The target is a DUF6714 family protein from an unclassified Pseudomonas, possibly a single domain of it.

Target sequence: MNWLEESKSLFATPRPDHFTNYQHCEECFEQDQTLLNSTIDDIGMEELGNPGWDPMCFVEPEGLIYYFPALVRLCLESSEEWSYIGQFLFHISYDGPQNRHVLTFSEAQRDFVVRFLDYLLETRAELISLYGEDDQLFAAIRIWSGQA

Starting minibinder: LLDYLKGIGEMNKEELKELREALVEEGMEEGFTEDEFNAIIEAFIEANDLTPKEQYIAKTVNREFRIAVHKAQ

Here is the predicted structure of the unmutated complex.
């Protein structure tokens, strides 16, 4: 609860006109439309829950910032029946220290991510282990802490 | 293509990495679009009695294919 409200404050930005490089291909266009037709409060696993067709994989950095509170919410709602945590960890750790979101977030936003990752480690360890994502969590912590 | 996906539930991290790389390479060589490759992965999932974890793993192959296509452009 506190995490979601803090994320909405720290990641408050104007809604972009487009979320992806939508002119690149039909797939990018479709994912742009999905994000344009959604809201931070309503977007869920119907839109994001397929790791093979998650718009957040190719969203521009500005779009990830805009939707970041939704990703926080989905992580907090994750369970053994469905979890977004692994997809979240992928988005923020892909390419290691050169992850474009690490490079784009403000210092305050980066501090939030480190604190949130520590919270997930503390409170969701069993769920993360169930999906075999422990190493990716520790990698994300190292990347965002600057200890990579 | 589908033969590579046998036994994904028993694979460790290094085996899964090699599997994904092999499937992506084959998909790129065949010239599949992202929609076509996705359809192949989804057909595999539908044709087999996969656990939720196994379905998740299979879907990450499609994610890697999409990344590879975008990097090649």
């Amino acid at each position: 609860m506190n995490w979601l409200e803090e994320s909405k404050s720290l990641f408050a930005t104007p809604r972009p006109d487009h979320f992806t490089n939508y002119q690149h291909c039909e797939e990018c266009f479709e994912q742009d439309q999905t994000l344009l037709n959604s809201t931070i409060d309503d977007i869920g696993m119907e839109e994001l829950g397929n790791p093979g067709w998650d718009p957040m994989c190719f969203v521009e950095p500005e779009g990830l910032i805009y939707y970041f509170p939704a990703l926080v919410r989905l992580c907090l709602e994750s369970s053994e029946e469905w979890s977004y945590i692994g997809q979240f960890l992928f988005h923020i750790s892909y390419d290691g220290p050169q992850n474009r979101h690490v490079l784009t977030f403000s210092e305050a936003q980066r501090d939030f991510v480190v604190r949130f990752l520590d919270y997930l480690l503390e409170t969701r360890a069993e769920l993360i282990s169930l999906y075999g994502e422990d190493d990716q969590l520790f990698a994300a912590i190292r990347i965002w802490s600057g200890q990579a | 293509l589908l033969d590579y996906l046998k036994g994904i539930g028993e694979m460790n991290k290094e085996e899964l990495k090699e599997l994904r790389e092999a499937l992506v390479e084959e998909g790129m060589e065949e010239g599949f679009t992202e929609d076509e490759f996705n359809a192949i992965i989804e057909a595999f999932i539908e044709a087999n009695d996969l656990t939720p974890k196994e379905q998740y793993i299979a879907k990450t192959v499609n994610r890697e294919f999409r990344i590879a296509v975008h990097k090649a452009q």

All structures and binding outcomes here are computed predictions, and none has been measured.

What does Y56I, in the binder's third helix, do to the starting design?

Result: It is expected to reduce affinity sharply. Tyr56 lies against the target's Pro51 and hydrogen bonds to its Glu133, whereas the isoleucine design has no reliably placed complex. Isoleucine is shorter and lacks both the flat ring and the hydroxyl, so it probably cannot do either job as well. The tyrosine stays.

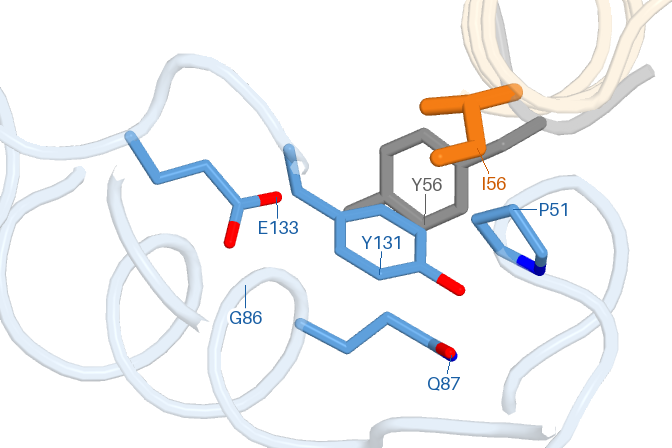
Y56I laid onto the starting pose near the target's Pro51, Tyr131 and Glu133, with the old side chain gray, the new one orange and target residues blue. Throughout, dashed lines are the polar contacts of just the one model drawn; the text goes by what most predictions agree on, which may be fewer bonds.

What happens when N62G removes a side chain from the same helix?

Result: The design is predicted to bind more tightly. Asn62 touches the target's Gly52 and hydrogen bonds to its backbone, while glycine only grazes it. The binder's second helix takes over: Asn38 now makes that backbone bond, and Asp35 meets the target's Trp53. Removing the side chain may let this target loop settle against both helices. N62G is carried forward.

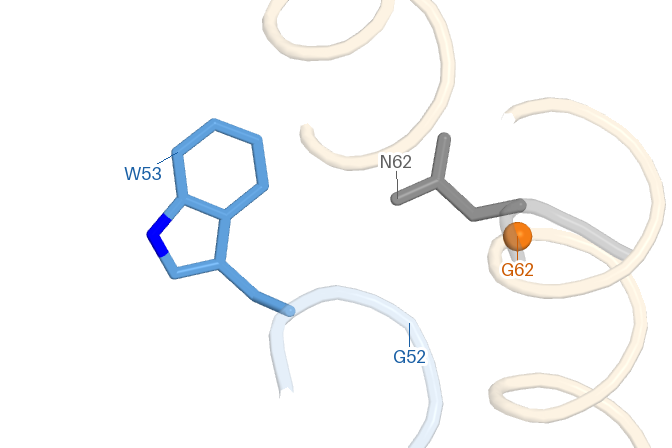
N62G beside the target's Gly52 and Trp53.

How does I57L, a swap between isomers in the third helix, compare with the best design so far?

Result: It is expected to enhance affinity. Neither side chain keeps steady contact with the target, and the binder's Glu42 even loses a hydrogen bond to the target's Asn50, so the contacts do not explain the gain. Leucine generally suits helices better than isoleucine and might steady this one. I57L is kept.

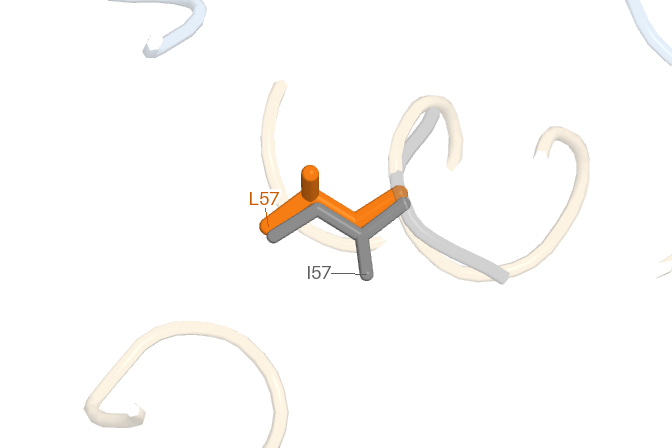
I57L, with no target residue near enough to be drawn.

What about K71R, near the end of the third helix?

Result: Predicted affinity is about the same. Lys71 only brushes the target's Tyr94, while arginine forms a salt bridge with its Asp95. The binder's Arg66 and His70 also gain contact with the target's Trp53 and His24, respectively. A salt bridge at the edge of an interface competes with water, which may be why it adds so little. Lys71 remains.

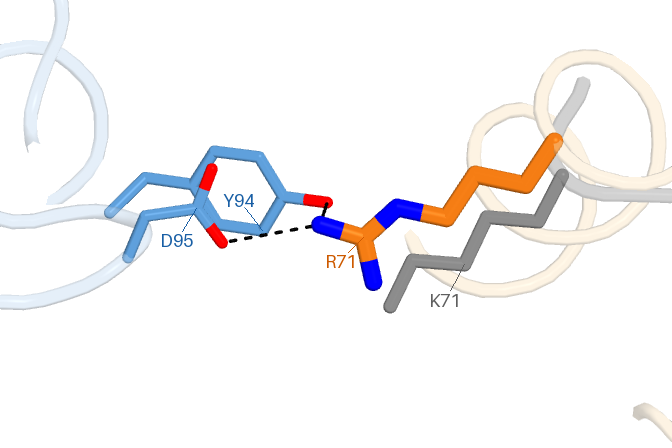
K71R near the target's Tyr94 and Asp95.

What does I67L do, one helical turn earlier?

Result: It is expected neither to help nor to hurt. Isoleucine and leucine both rest on the target's Phe58, Phe90 and Tyr94, and the binder's Arg66 picks up contact with the target's Trp53. This aromatic patch appears to accept either shape of medium-sized hydrophobic side chain. The best design so far keeps Ile67.

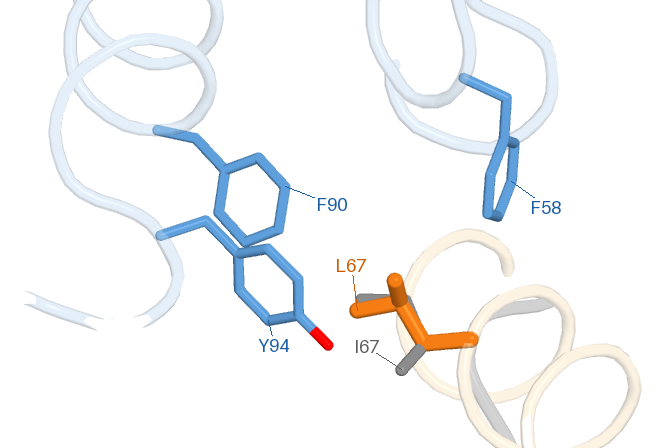
I67L against the target's Phe58, Phe90 and Tyr94.

How does E42K+K53L+E64K fare, with one mutation in the second helix and two in the third?

Result: This design is predicted to bind far more weakly. The original residues make only glancing contacts: Glu42 with the target's Asn50, Lys53 with its Leu130 and Tyr131, and Glu64 with its Phe90. Afterwards, no dependable binding arrangement emerges. Two charge reversals and a lost positive charge could disturb the binder itself or its approach to the target, but no single mutation can be blamed. All three are dropped.

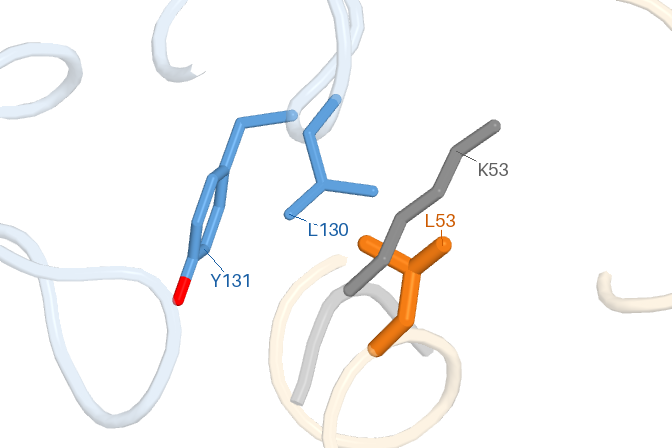
K53L near the target's Leu130 and Tyr131.

What does Y56I do now that the binder carries N62G and I57L?

Result: Again, it is expected to hurt badly. In the best design so far, Tyr56 nestles among the target's Pro51, Tyr131 and Glu133 and hydrogen bonds to the glutamate. With isoleucine, the binder's placement becomes uncertain. The same outcome in two backgrounds suggests that this tyrosine is an anchor, and it is retained.

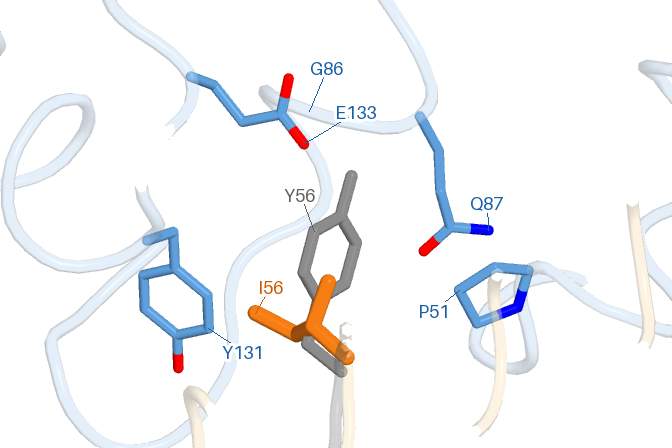
Y56I laid onto the earlier design's pose, near the target's Pro51, Gly86, Gln87, Tyr131 and Glu133.

What is the effect of R63S, in the middle of the third helix?

Result: A large drop in affinity is predicted. Arg63 lies against the target's Cys57 and Phe90, and the serine design yields no trustworthy model of the complex. Arginine offers more than charge: its long chain and flat tip can cover nonpolar surface. Serine is probably too short to do so. Arg63 stays.

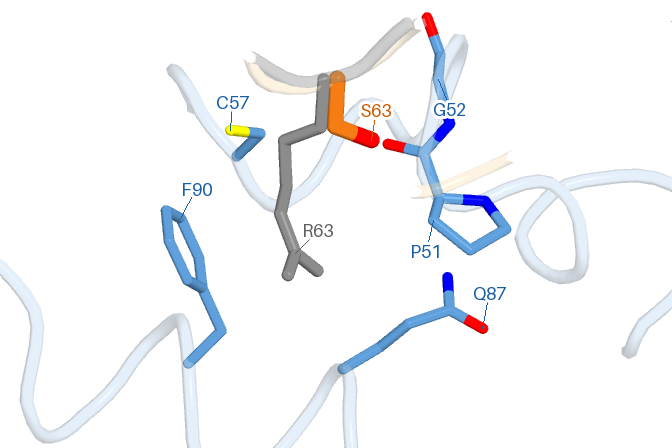
R63S laid onto the earlier design's pose, near the target's Pro51, Cys57 and Phe90.

What about R66L, a turn further along?

Result: The mutation is expected to reduce affinity greatly. Arg66 forms a salt bridge with the target's Glu27, hydrogen bonds to its Gln31 and the backbone of its Asp54, and leans on its Phe58. The leucine design cannot be positioned with any certainty. Leucine might suit the phenylalanine, but it has nothing to offer the polar partners, which likely accounts for the loss. The arginine is kept.

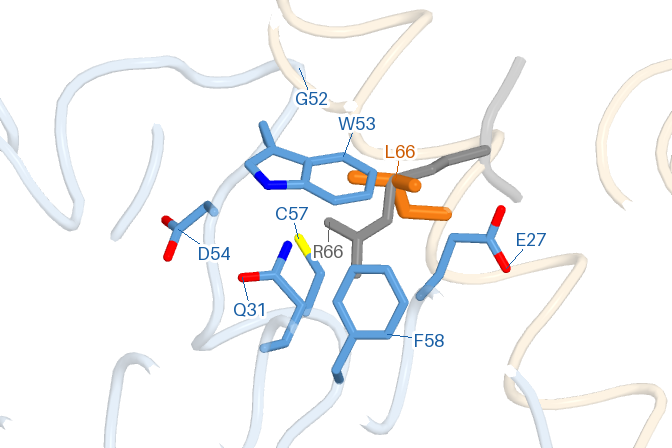
R66L among the target's Glu27, Gln31, Asp54 and Phe58.

What happens when E34Q turns an acid into an amide in the second helix?

Result: Tighter binding is predicted. Glu34 presses against the target's Glu27, putting two negative charges together. Gln34 instead hydrogen bonds to the backbone of the target's Gly52 and rests on its Trp53. The binder's Asp35 also no longer sits close to the target's Glu30, and His70 gains contact with the target's His24. Glutamine is nearly the same size as glutamate but is neutral and can donate hydrogen bonds, so it plausibly trades repulsion for attraction. E34Q joins the best design so far.

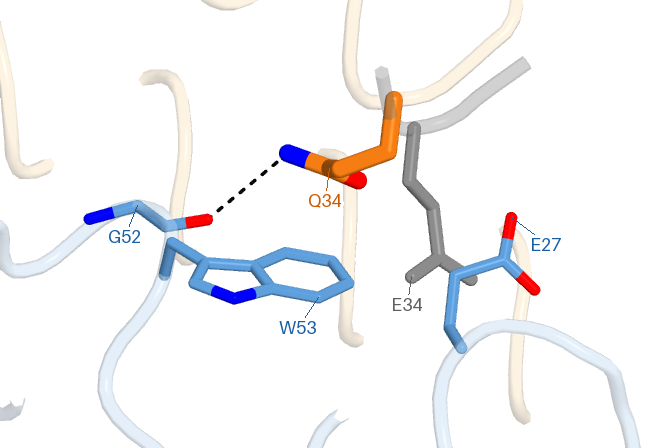
E34Q near the target's Glu27, Gly52 and Trp53.

How does L1M+Y4K+K53R do, with two mutations in the binder's opening loop and one in its third helix?

Result: Together they are expected to enhance affinity. Positions 1 and 4 have no lasting target contact before or after. Lys53 touches the target's Tyr131, while Arg53 also reaches its Leu130 and hydrogen bonds to that residue's backbone. The binder's Pro52 shifts from the target's Tyr131 to its Glu81, and Arg63 gains contact with the target's Pro51. The arginine's reach is a tempting explanation, but K53R is not tested alone. All three are carried forward.

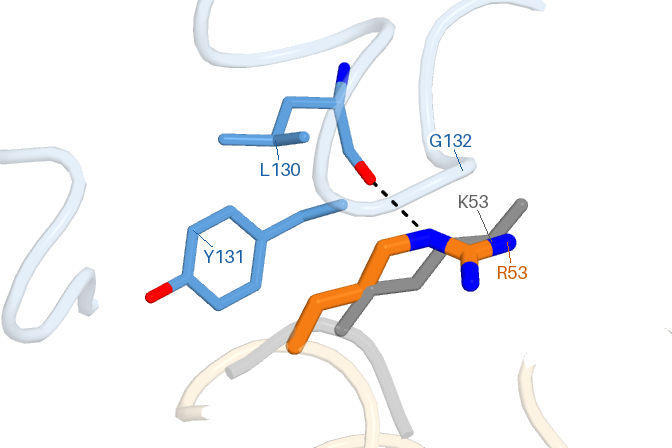
K53R beside the target's Leu130, Tyr131 and Gly132.

What comes of N38H+Y56N+K59W, spanning the second and third helices?

Result: Much weaker binding is predicted. His38 preserves the bond that Asn38 makes to the target's Gly52 backbone, and Trp59 covers the target's Pro51, as lysine does, plus Gly52. Asn56, however, gives up the tyrosine's contacts with the target's Pro51, Gly86 and Glu133, making just a backbone bond to its Tyr131. Elsewhere, Gln34 loses its hydrogen bond, and the binder's Lys13 loses its salt bridge to the target's Asp135 and ends up near the target's like-charged Arg142. Losing the tyrosine is a likely contributor given Y56I, though the effects cannot be separated. None is kept.

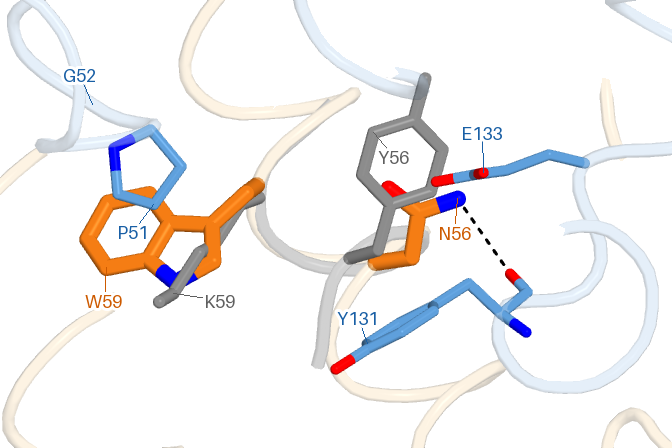
Y56N and K59W near the target's Pro51, Gly52, Tyr131 and Glu133, with the old binder laid onto the new pose.

What about K13N+G62S+H70M, which alters the first and third helices?

Result: The combination is expected to hurt a great deal. Asn13 only skims the target's Gly132 and Asp135, where lysine has a salt bridge. Met70 keeps the histidine's contacts with the target's His24 and Phe58 and adds Cys28. Ser62, like glycine, hardly meets the target's Gly52, but the binder's Gln34 and Asn38 both lose their bonds to that backbone, and Thr60 leaves the target's Pro51. Even a small side chain at 62 may crowd the loop, although the lost salt bridge or the methionine could matter too. The design is set aside.

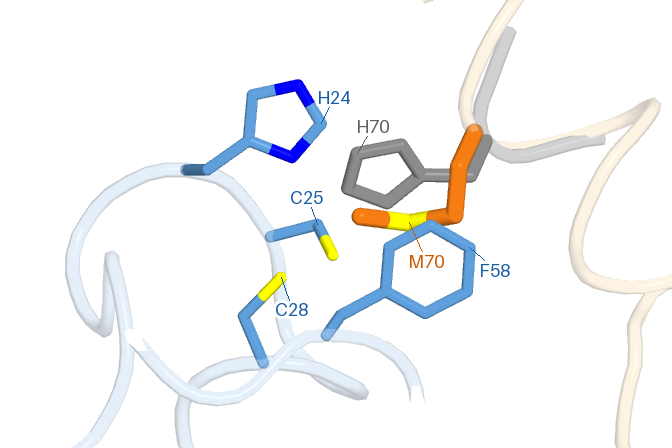
H70M near the target's His24, Cys25, Cys28 and Phe58.

How does K13N+R66N+I67M compare, again in the first and third helices?

Result: It is predicted to bind much more weakly. Asn13 replaces the salt bridge to the target's Asp135 with a hydrogen bond. Asn66 bonds to the target's Gly52 backbone but gives up the arginine's contacts with Gln31 and Phe58. Met67 still covers the target's Phe58 and Phe90 and adds Tyr94, while Thr60 again leaves the target's Pro51. Along with R66L, this suggests that position 66 needs both length and polarity, though the other mutations may share the blame. None goes forward.

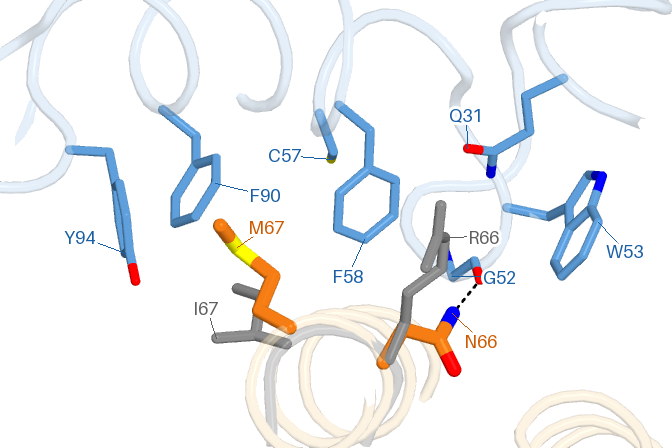
R66N and I67M near the target's Gln31, Gly52, Phe58, Phe90 and Tyr94.

What does E64W do on its own in the third helix?

Result: Affinity is expected to fall steeply. Glu64 has no regular partner on the target, whereas tryptophan lies against its Phe90 and Tyr94. Meanwhile, the binder's Arg63 loses contact with the target's Cys57. The bulky ring may unseat its important neighbor, or the glutamate may help stabilize the binder's helix. Added aromatic contact is no guarantee of a gain, and Glu64 stays.

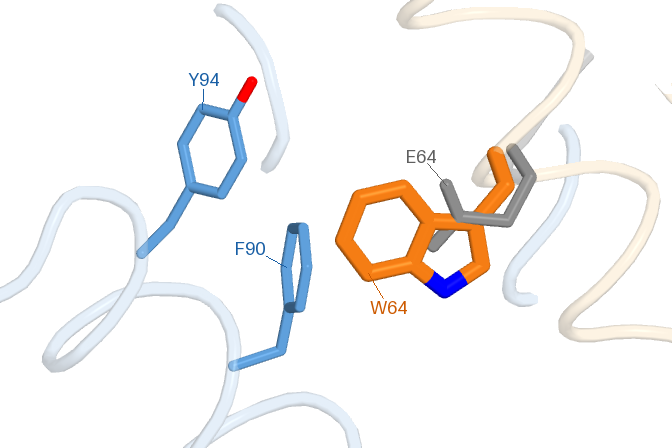
E64W against the target's Phe90 and Tyr94.

What does K71R do in the current background?

Result: Once more, little change in affinity is predicted. Lysine scarcely reaches the target's Tyr94, while arginine hydrogen bonds to it and pairs with the target's Asp95. The cost of pulling a flexible, charged side chain out of water may offset these bonds. Lys71 is left in place.

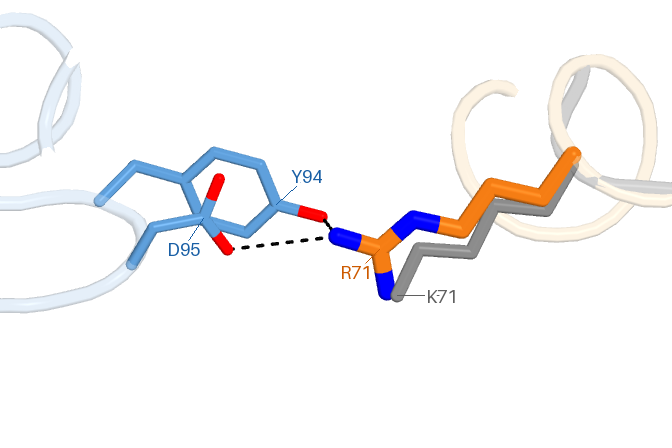
K71R beside the target's Tyr94 and Asp95.

What about E42T, in the second helix?

Result: The design is predicted to bind about as tightly as before. Glu42 makes only passing contact with the target's Asn50, and threonine has no steady contact at all. That light touch appears dispensable. The mutation is not adopted.

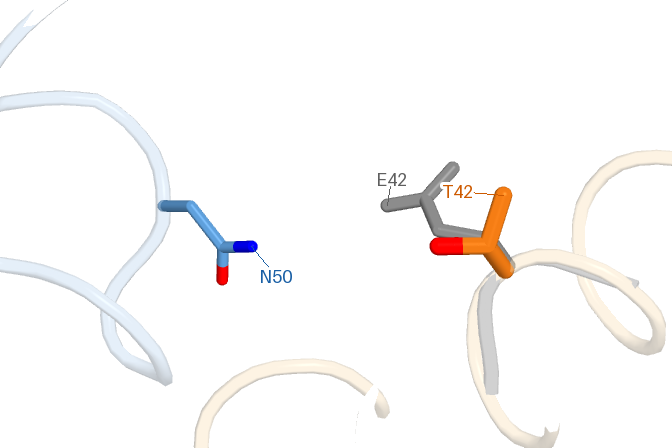
E42T near the target's Asn50.

The best design overall carries L1M+Y4K+E34Q+K53R+I57L+N62G. It has a confidently modelled interface and is predicted to bind far more tightly than the starting design.

Final sequence: MLDKLKGIGEMNKEELKELREALVEEGMEEGFTQDEFNAIIEAFIEANDLTPREQYLAKTVGREFRIAVHKAQ

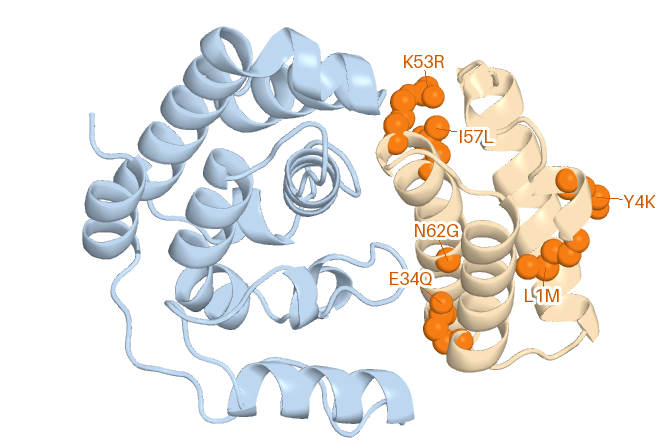
The final complex, with the target pale blue, the binder pale orange and the side chains that differ from the start as orange spheres.

For this target, the predictions favor an interface carried by the binder's third helix. Position 56 calls for tyrosine, with its ring against the target's Pro51 and Tyr131 and its hydroxyl reaching Glu133. Positions 63 and 66 call for long arginines, the first across the target's Pro51, Cys57 and Phe90, the second joining its Gln31 and Phe58. Position 67 takes isoleucine or leucine against the target's aromatic patch.

Around that core, the predictions favor glycine at 62, leucine at 57, and a neutral glutamine at 34, which joins Asn38 in bonding to the target's Gly52 backbone. Arg53 and the Lys13 salt bridge to the target's Asp135 belong to the best design, though neither is tested alone. They argue against shortening the anchors at 56, 63 and 66, placing a negative charge beside the target's Glu27, or putting a bulky ring at 64. Extra polar contacts at 71 bring no predicted gain.